Side-chain replacements in a minibinder for a thiamine-binding protein domain

The binder covers a patch of strands, loops and part of a helix on its target, a thiamine-binding protein domain-containing protein. This surface mixes hydrophobic side chains with serines, glycines and a loop tyrosine. Every structure and effect described here is predicted, and none is measured.

Target sequence: MKVMIDLCVIPLGVGVSVSDYVTACQRVLEDAGLEHQMHAYGTNIEGDWDEVMAAVKRCHEVVHEMGAPRISSSMRLGTRTDREQSMDDKIQSVTAKLAAD

Starting binder, 94 residues: GPEAERVFAELARLYDEAERIFIRLEAAYFAGDVARAAELARRVKAKLRELQRAYEEGQRIVREGPDAENEDKLIGAAYLLPMANELVAETEAQ

Predicted structure:
Amino acid sequence: MKVMIDLCVIPLGVGVSVSDYVTACQRVLEDAGLEHQMHAYGTNIEGDWDEVMAAVKRCHEVVHEMGAPRISSSMRLGTRTDREQSMDDKIQSVTAKLAAD
Amino acid sequence: GPEAERVFAELARLYDEAERIFIRLEAAYFAGDVARAAELARRVKAKLRELQRAYEEGQRIVREGPDAENEDKLIGAAYLLPMANELVAETEAQ
């Protein structure tokens, strides 16, 4: 089952400069072969449910191994089974509505 | 320069203070300790407002003079602020 998530993994107890931990999580996602895109407030991740969730867990393991004693994370996830509703389908739907006007 | 050093030192100090209270809030929230969570939410909320202002000052400095070291000092606050404010709001709704 395909899943799309917006993940934020925040190491706590390591000070304000957290870029090394963020980079480590990006490497986990890259090594897992997952589609991912970093944005200002986290990372958008897309892929198979089991692979995505395993990578999320691995991010936590890696951040703890790097010395963060605590992590607070947030995640919003969605799934879909409708193959017809893609980014292209949404663009075409908007275009059709604009044309009907 | 000296302004940037003051702003980012203040940001780091406020971040550490907010983080310490947030950790306790999160623990109380997950434990279902409503009264303790409500008290900690009030304390961290005040600190998060200070942190937000320092974060905005840091953003201004980076916009006016991009610097990789200073940009890196913004990242923790950029993640903590929305997450901590959300937990405060959820706590207040209880």

The binder meets the target with its first and third helices. Each variant is built on and compared with the reference, meaning the best design so far. All replacements are in the binder, and target residues are always identified as such.

Q: Are I23V and Y79T predicted to make this a better binder?

A: No, a far worse one. In the start, I23 on helix 1 rests against target L12 and R70, while Y79 on helix 3 reaches target C8, I10, V22 and Y41. The variant cannot be placed reliably on the target. Shrinking both side chains probably removes too much hydrophobic surface.

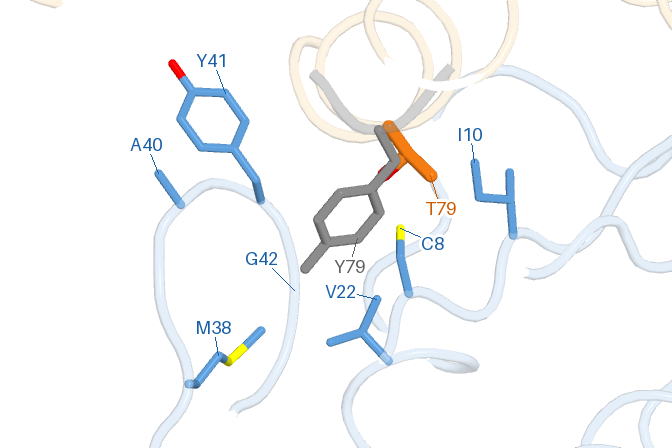
Y79T laid onto the earlier pose near target C8, I10, V22 and Y41, with the old side chain gray, the new one orange and target residues blue. These views use one predicted model apiece and draw its polar contacts as dashes; the description keeps to bonds found in a majority of the models.

Q: Does P82H help or hurt predicted binding?

A: It helps greatly, and this variant becomes the reference. Both residues contact target Y41 from helix 3. D72 gains contact with target S19 but loses its hydrogen bond to target S17, and I75 draws back from target V18 and S19. Those shifts hardly explain the gain. Histidine may pair better with the tyrosine ring, and removing proline may steady the helix.

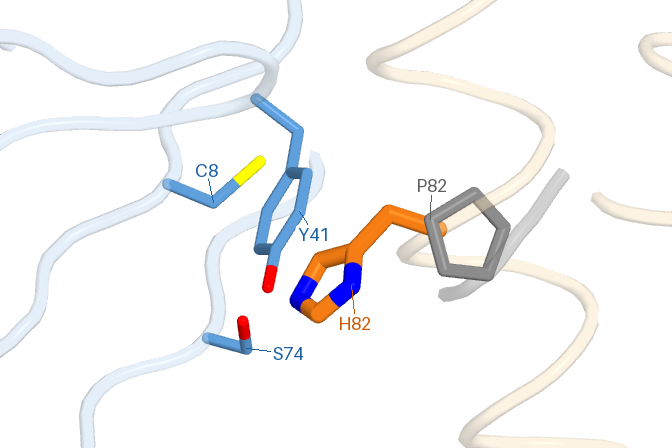
P82H beside target C8, Y41 and S74.

Q: Is the variant with A12E and M83P predicted to improve on the reference?

A: No, it is a step backward. E12 on helix 1 makes fuller contact with target V16 than alanine does. However, M83 on helix 3 spans target C8, I10, S73 and S74, and proline retains only the isoleucine contact. F22 also loses target L12, and Y79 loses target I10. A short, helix-distorting proline is the likelier cause.

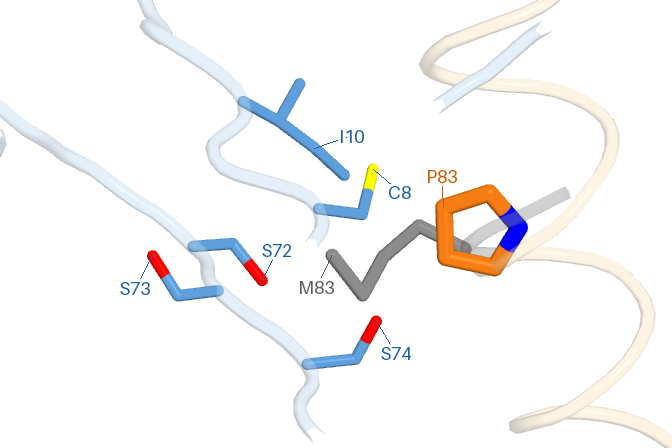
M83P beside target C8, I10, S73 and S74.

Q: Is the target expected to be bound less tightly after A35E and Y79L?

A: No, about equally tightly, and the reference stands. Position 35 on helix 2 makes no lasting target contact as either residue. L79 keeps target I10 and Y41 while giving up target C8 and V22, suggesting that a hydrophobic side chain smaller than tyrosine can suffice.

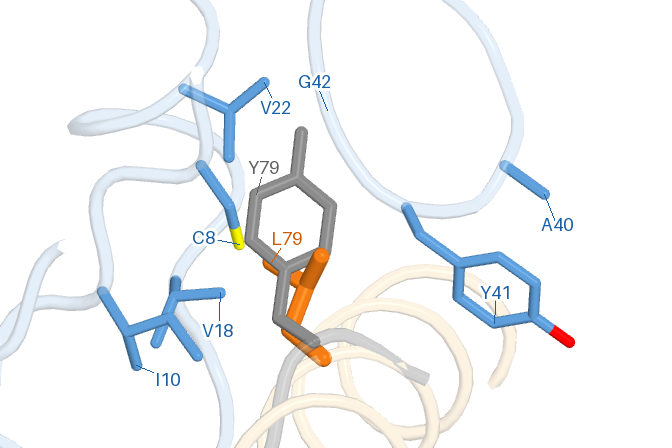
Y79L among target C8, I10, V22 and Y41.

Q: L11R: keep or toss, going by predicted binding?

A: Toss; it worsens sharply. L11 on helix 1 only grazes target V16, yet with arginine no dependable bound arrangement emerges. So slight a contact does not explain the result. Leucine may support the binder's own fold in a way that a charged side chain cannot.

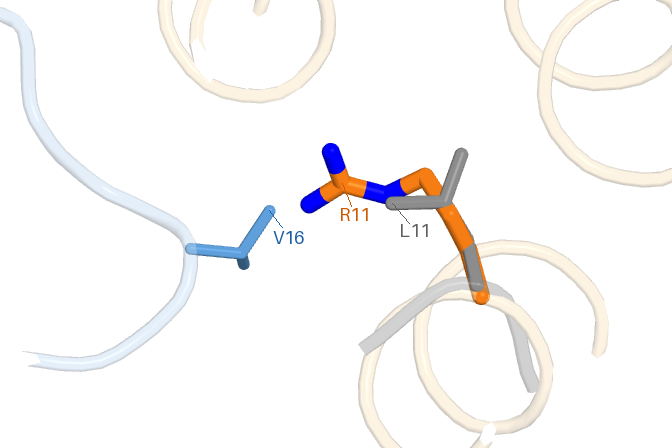
L11R laid onto the earlier pose, beside target V16.

Q: Do I75L and Y79L make a better binder in the predictions?

A: Yes, they do, and both enter the reference. On helix 3, I75 only skims target V18, S19 and V22, whereas leucine settles against the first two. L79 again keeps just target I10 and Y41. Since Y79L makes little difference when paired with A35E, the gain plausibly comes from leucine's shape fitting better at 75.

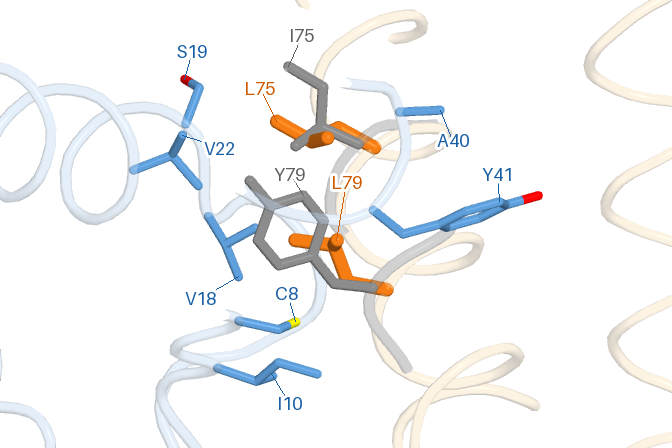
I75L and Y79L near target I10, V18, S19, V22 and Y41.

Q: Do F22E and I23L help or hurt modelled binding?

A: They hurt badly. F22 on helix 1 lies against target L12 and S72, which glutamate scarcely reaches. L23 keeps target R70 but loses target L12, and M83 parts from target C8, S73 and S74. Uncovering the target leucine and putting a charge beside it may loosen both helices' hold.

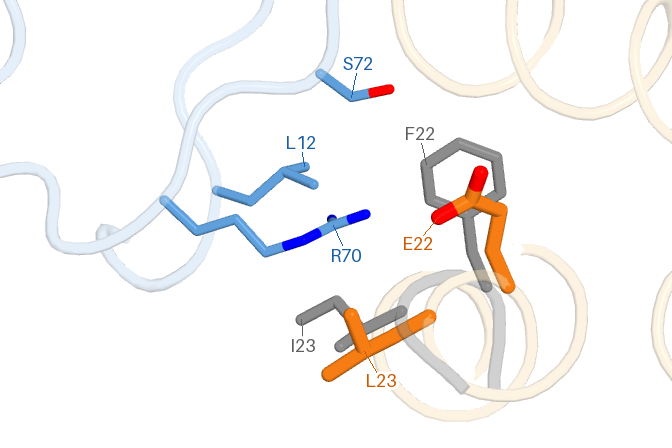
F22E and I23L beside target L12, R70 and S72.

Q: Would the variant with I23K and L75E be a predicted improvement on the reference?

A: No, a large step backward. I23 covers target L12 and R70, and L75 covers target V18 and S19, but the variant's position on the target is uncertain. Both replacements put charges against hydrophobic groups, and lysine may also be repelled by the target arginine.

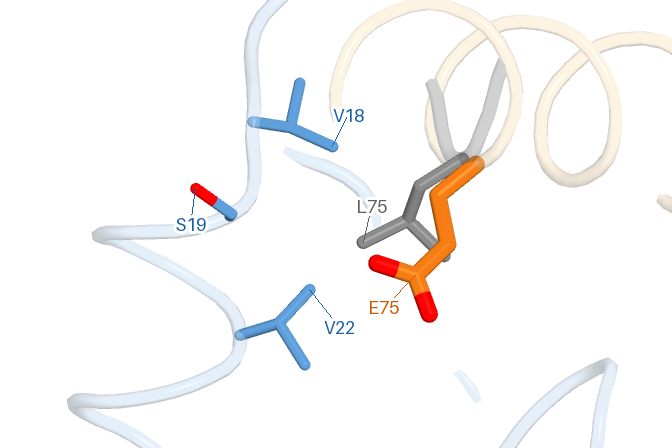
L75E laid onto the earlier pose, near target V18, S19 and V22.

Q: Will the target be bound less tightly after H82I?

A: Yes, less tightly, according to the prediction. Both side chains contact target Y41, so no lost partner accounts for the drop. A flat, polar ring may suit the tyrosine better than a branched aliphatic group does.

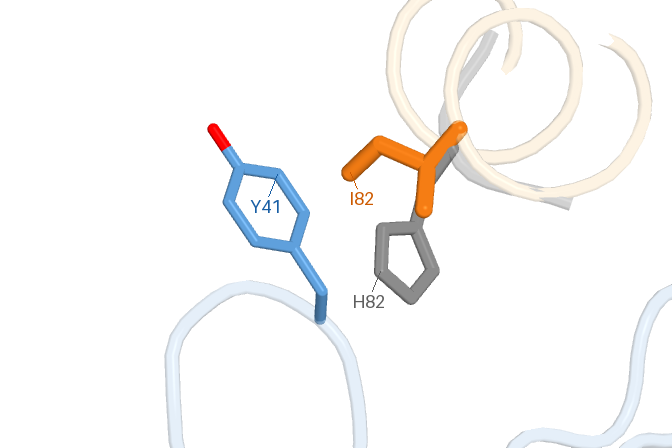
H82I beside target Y41.

Q: A12E and A78R: keep or toss, binding-wise?

A: Keep; predicted binding improves, and both join the reference. The two alanines only brush the target. E12 now leans on target V16, while R78 on helix 3 lies against target Y41 and hydrogen-bonds to the backbone of target A40. Longer side chains appear to bridge gaps here, though neither is tested alone.

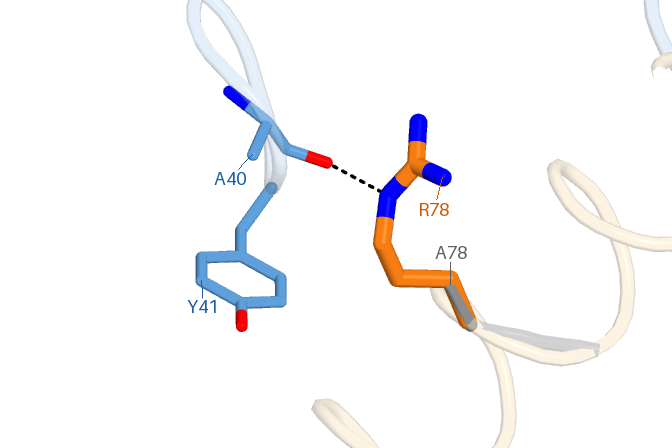
A78R beside target A40 and Y41.

Q: Are Y15E and D16P expected to make this binder better?

A: No, much worse. On helix 1, Y15 covers target G15 and V16, and D16 lightly touches the same glycine. The variant has no trustworthy placement. Losing the aromatic ring, disrupting the helix with proline, or both could be responsible.

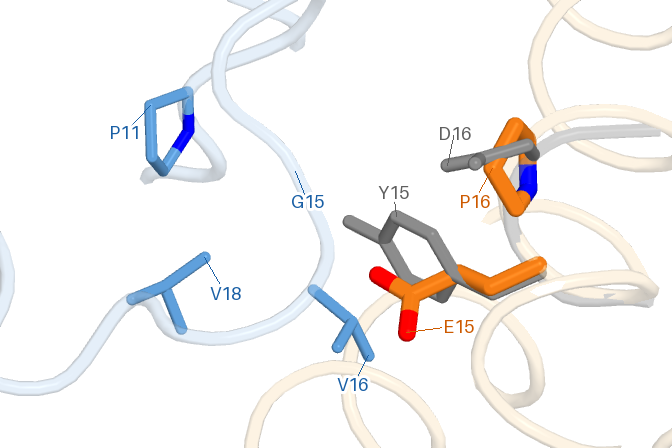
Y15E and D16P laid onto the earlier pose, near target P11, G15, V16 and V18.

Q: Do E19N and R78M help or hurt computed binding?

A: They hurt a great deal. On helix 1, N19 preserves glutamate's hydrogen bond to the backbone of target G13 but loses contact with target L12. M78 stays against target Y41 but lacks arginine's hydrogen bond to target A40. Either loss may matter, and a new contact between M83 and target S72 does not compensate.

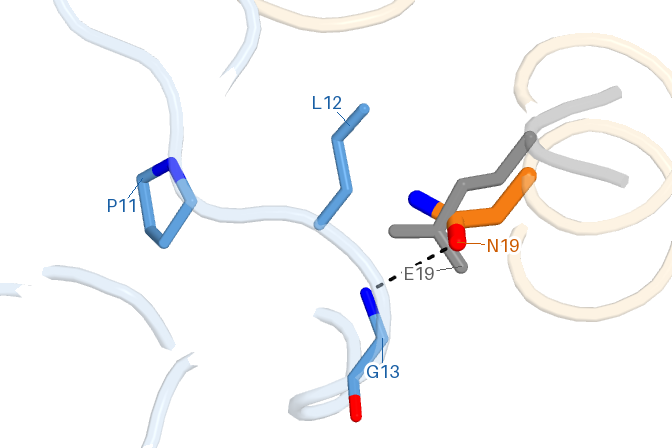
E19N beside target P11, L12 and G13.

Q: Is the H82L variant predicted to be an improvement on the reference?

A: No, a step backward. Leucine, like histidine, contacts target Y41. It also favors helices, so helix stability alone seems an unlikely explanation for histidine's advantage. With proline, isoleucine and leucine all behind, the ring's shape or polarity probably matters.

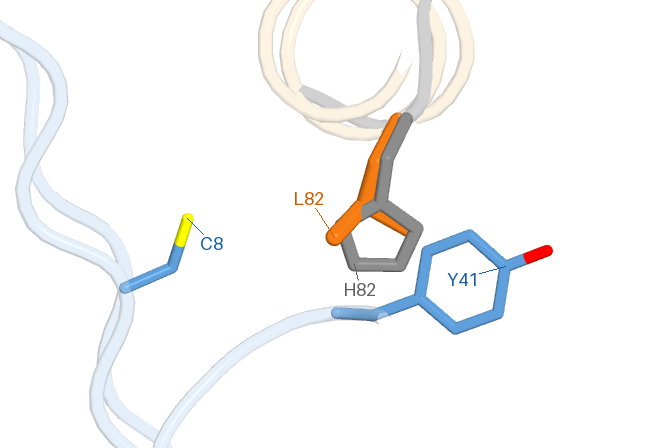
H82L beside target C8 and Y41.

Q: Will the target be held less tightly after Y15H and E19F?

A: Yes, predicted binding is far weaker. Neither new residue stays in touch with the target. Position 15 gives up target G15 and V16, while position 19 gives up target L12 and the hydrogen bond to target G13. Phenylalanine's side chain cannot form that bond, and histidine may cover the loop less well than tyrosine.

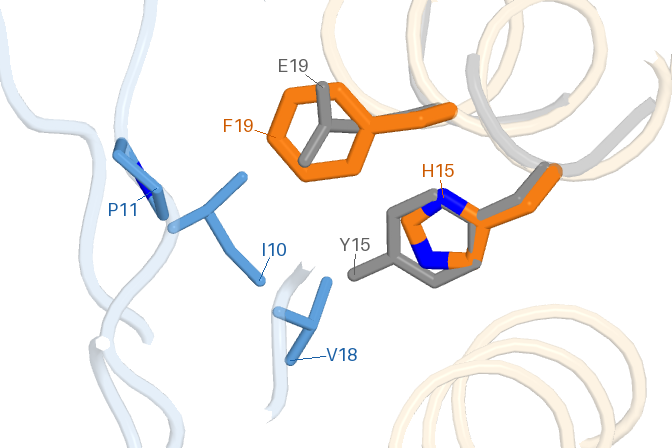
Y15H and E19F near target I10, P11 and V18, with the old binder laid onto the new pose.

Q: Y15F and G76S: keep or toss?

A: Toss; modelled binding worsens. F15 still covers target G15 and V16. On helix 3, S76 presses against target V16 and V18, which glycine only grazes, and hydrogen-bonds to the backbone of target V16, S17 and V18. D72 also regains its bond to target S17. These added contacts leave the decline unexplained; serine may crowd the loop, or the tyrosine hydroxyl may matter.

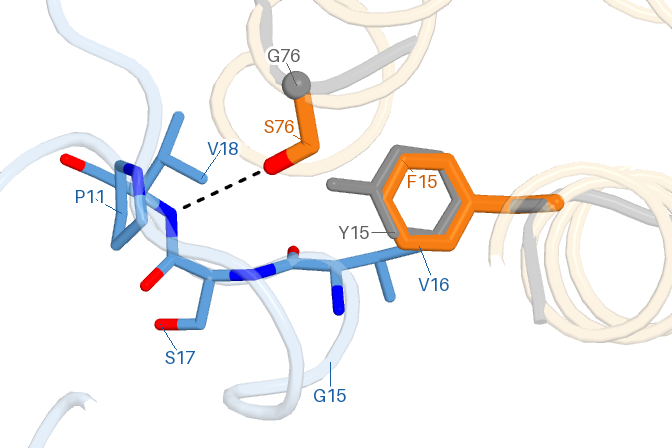
Y15F and G76S near target G15, V16, S17 and V18.

Q: Are L11M and L75S predicted to make a better binder?

A: No, a worse one. M11 loses leucine's faint contact with target V16, and S75 no longer engages target V18, S19 and V22. A small polar serine probably leaves the valines near it uncovered, although methionine may share the blame.

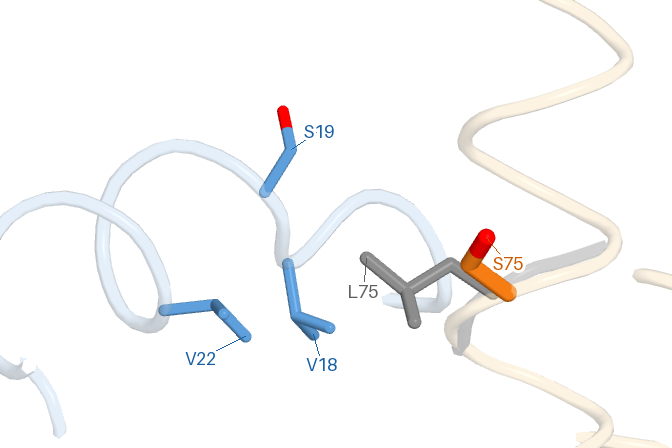
L75S beside target V18, S19 and V22.

The best design overall carries A12E, I75L, A78R, Y79L and P82H. It is predicted to bind far better than the start, and its interface is modelled with confidence.

Final sequence: GPEAERVFAELERLYDEAERIFIRLEAAYFAGDVARAAELARRVKAKLRELQRAYEEGQRIVREGPDAENEDKLLGARLLLHMANELVAETEAQ

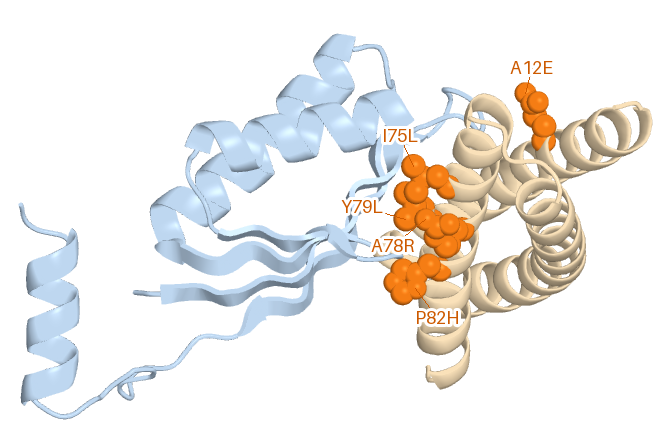
The whole final complex, with the target pale blue, the binder pale orange and side chains that differ from the start as orange spheres.

On binder helix 3, the predictions favor histidine at 82 against target Y41, the best-isolated preference. They also favor leucine at 75 against target V18 and V22, leucine or tyrosine at 79 over target I10, and methionine at 83 across the strands. Arginine at 78 and aspartate at 72 supply hydrogen bonds.

On helix 1, they favor tyrosine at 15 over target G15 and V16, with glutamate at 12 nearby, and hydrophobic F22 and I23 around target L12. Glutamates at 19 and 26 hydrogen-bond to target G13 and S72, respectively. Most of these preferences are inferred from paired replacements, and positions 26 and 72 are never varied.

The predictions argue against arginine at 11 and aliphatic side chains at 82. More tentatively, they discourage charges at 15, 22, 23 and 75, small polar residues at 75 and 79, enlarging G76, and proline within either contact helix.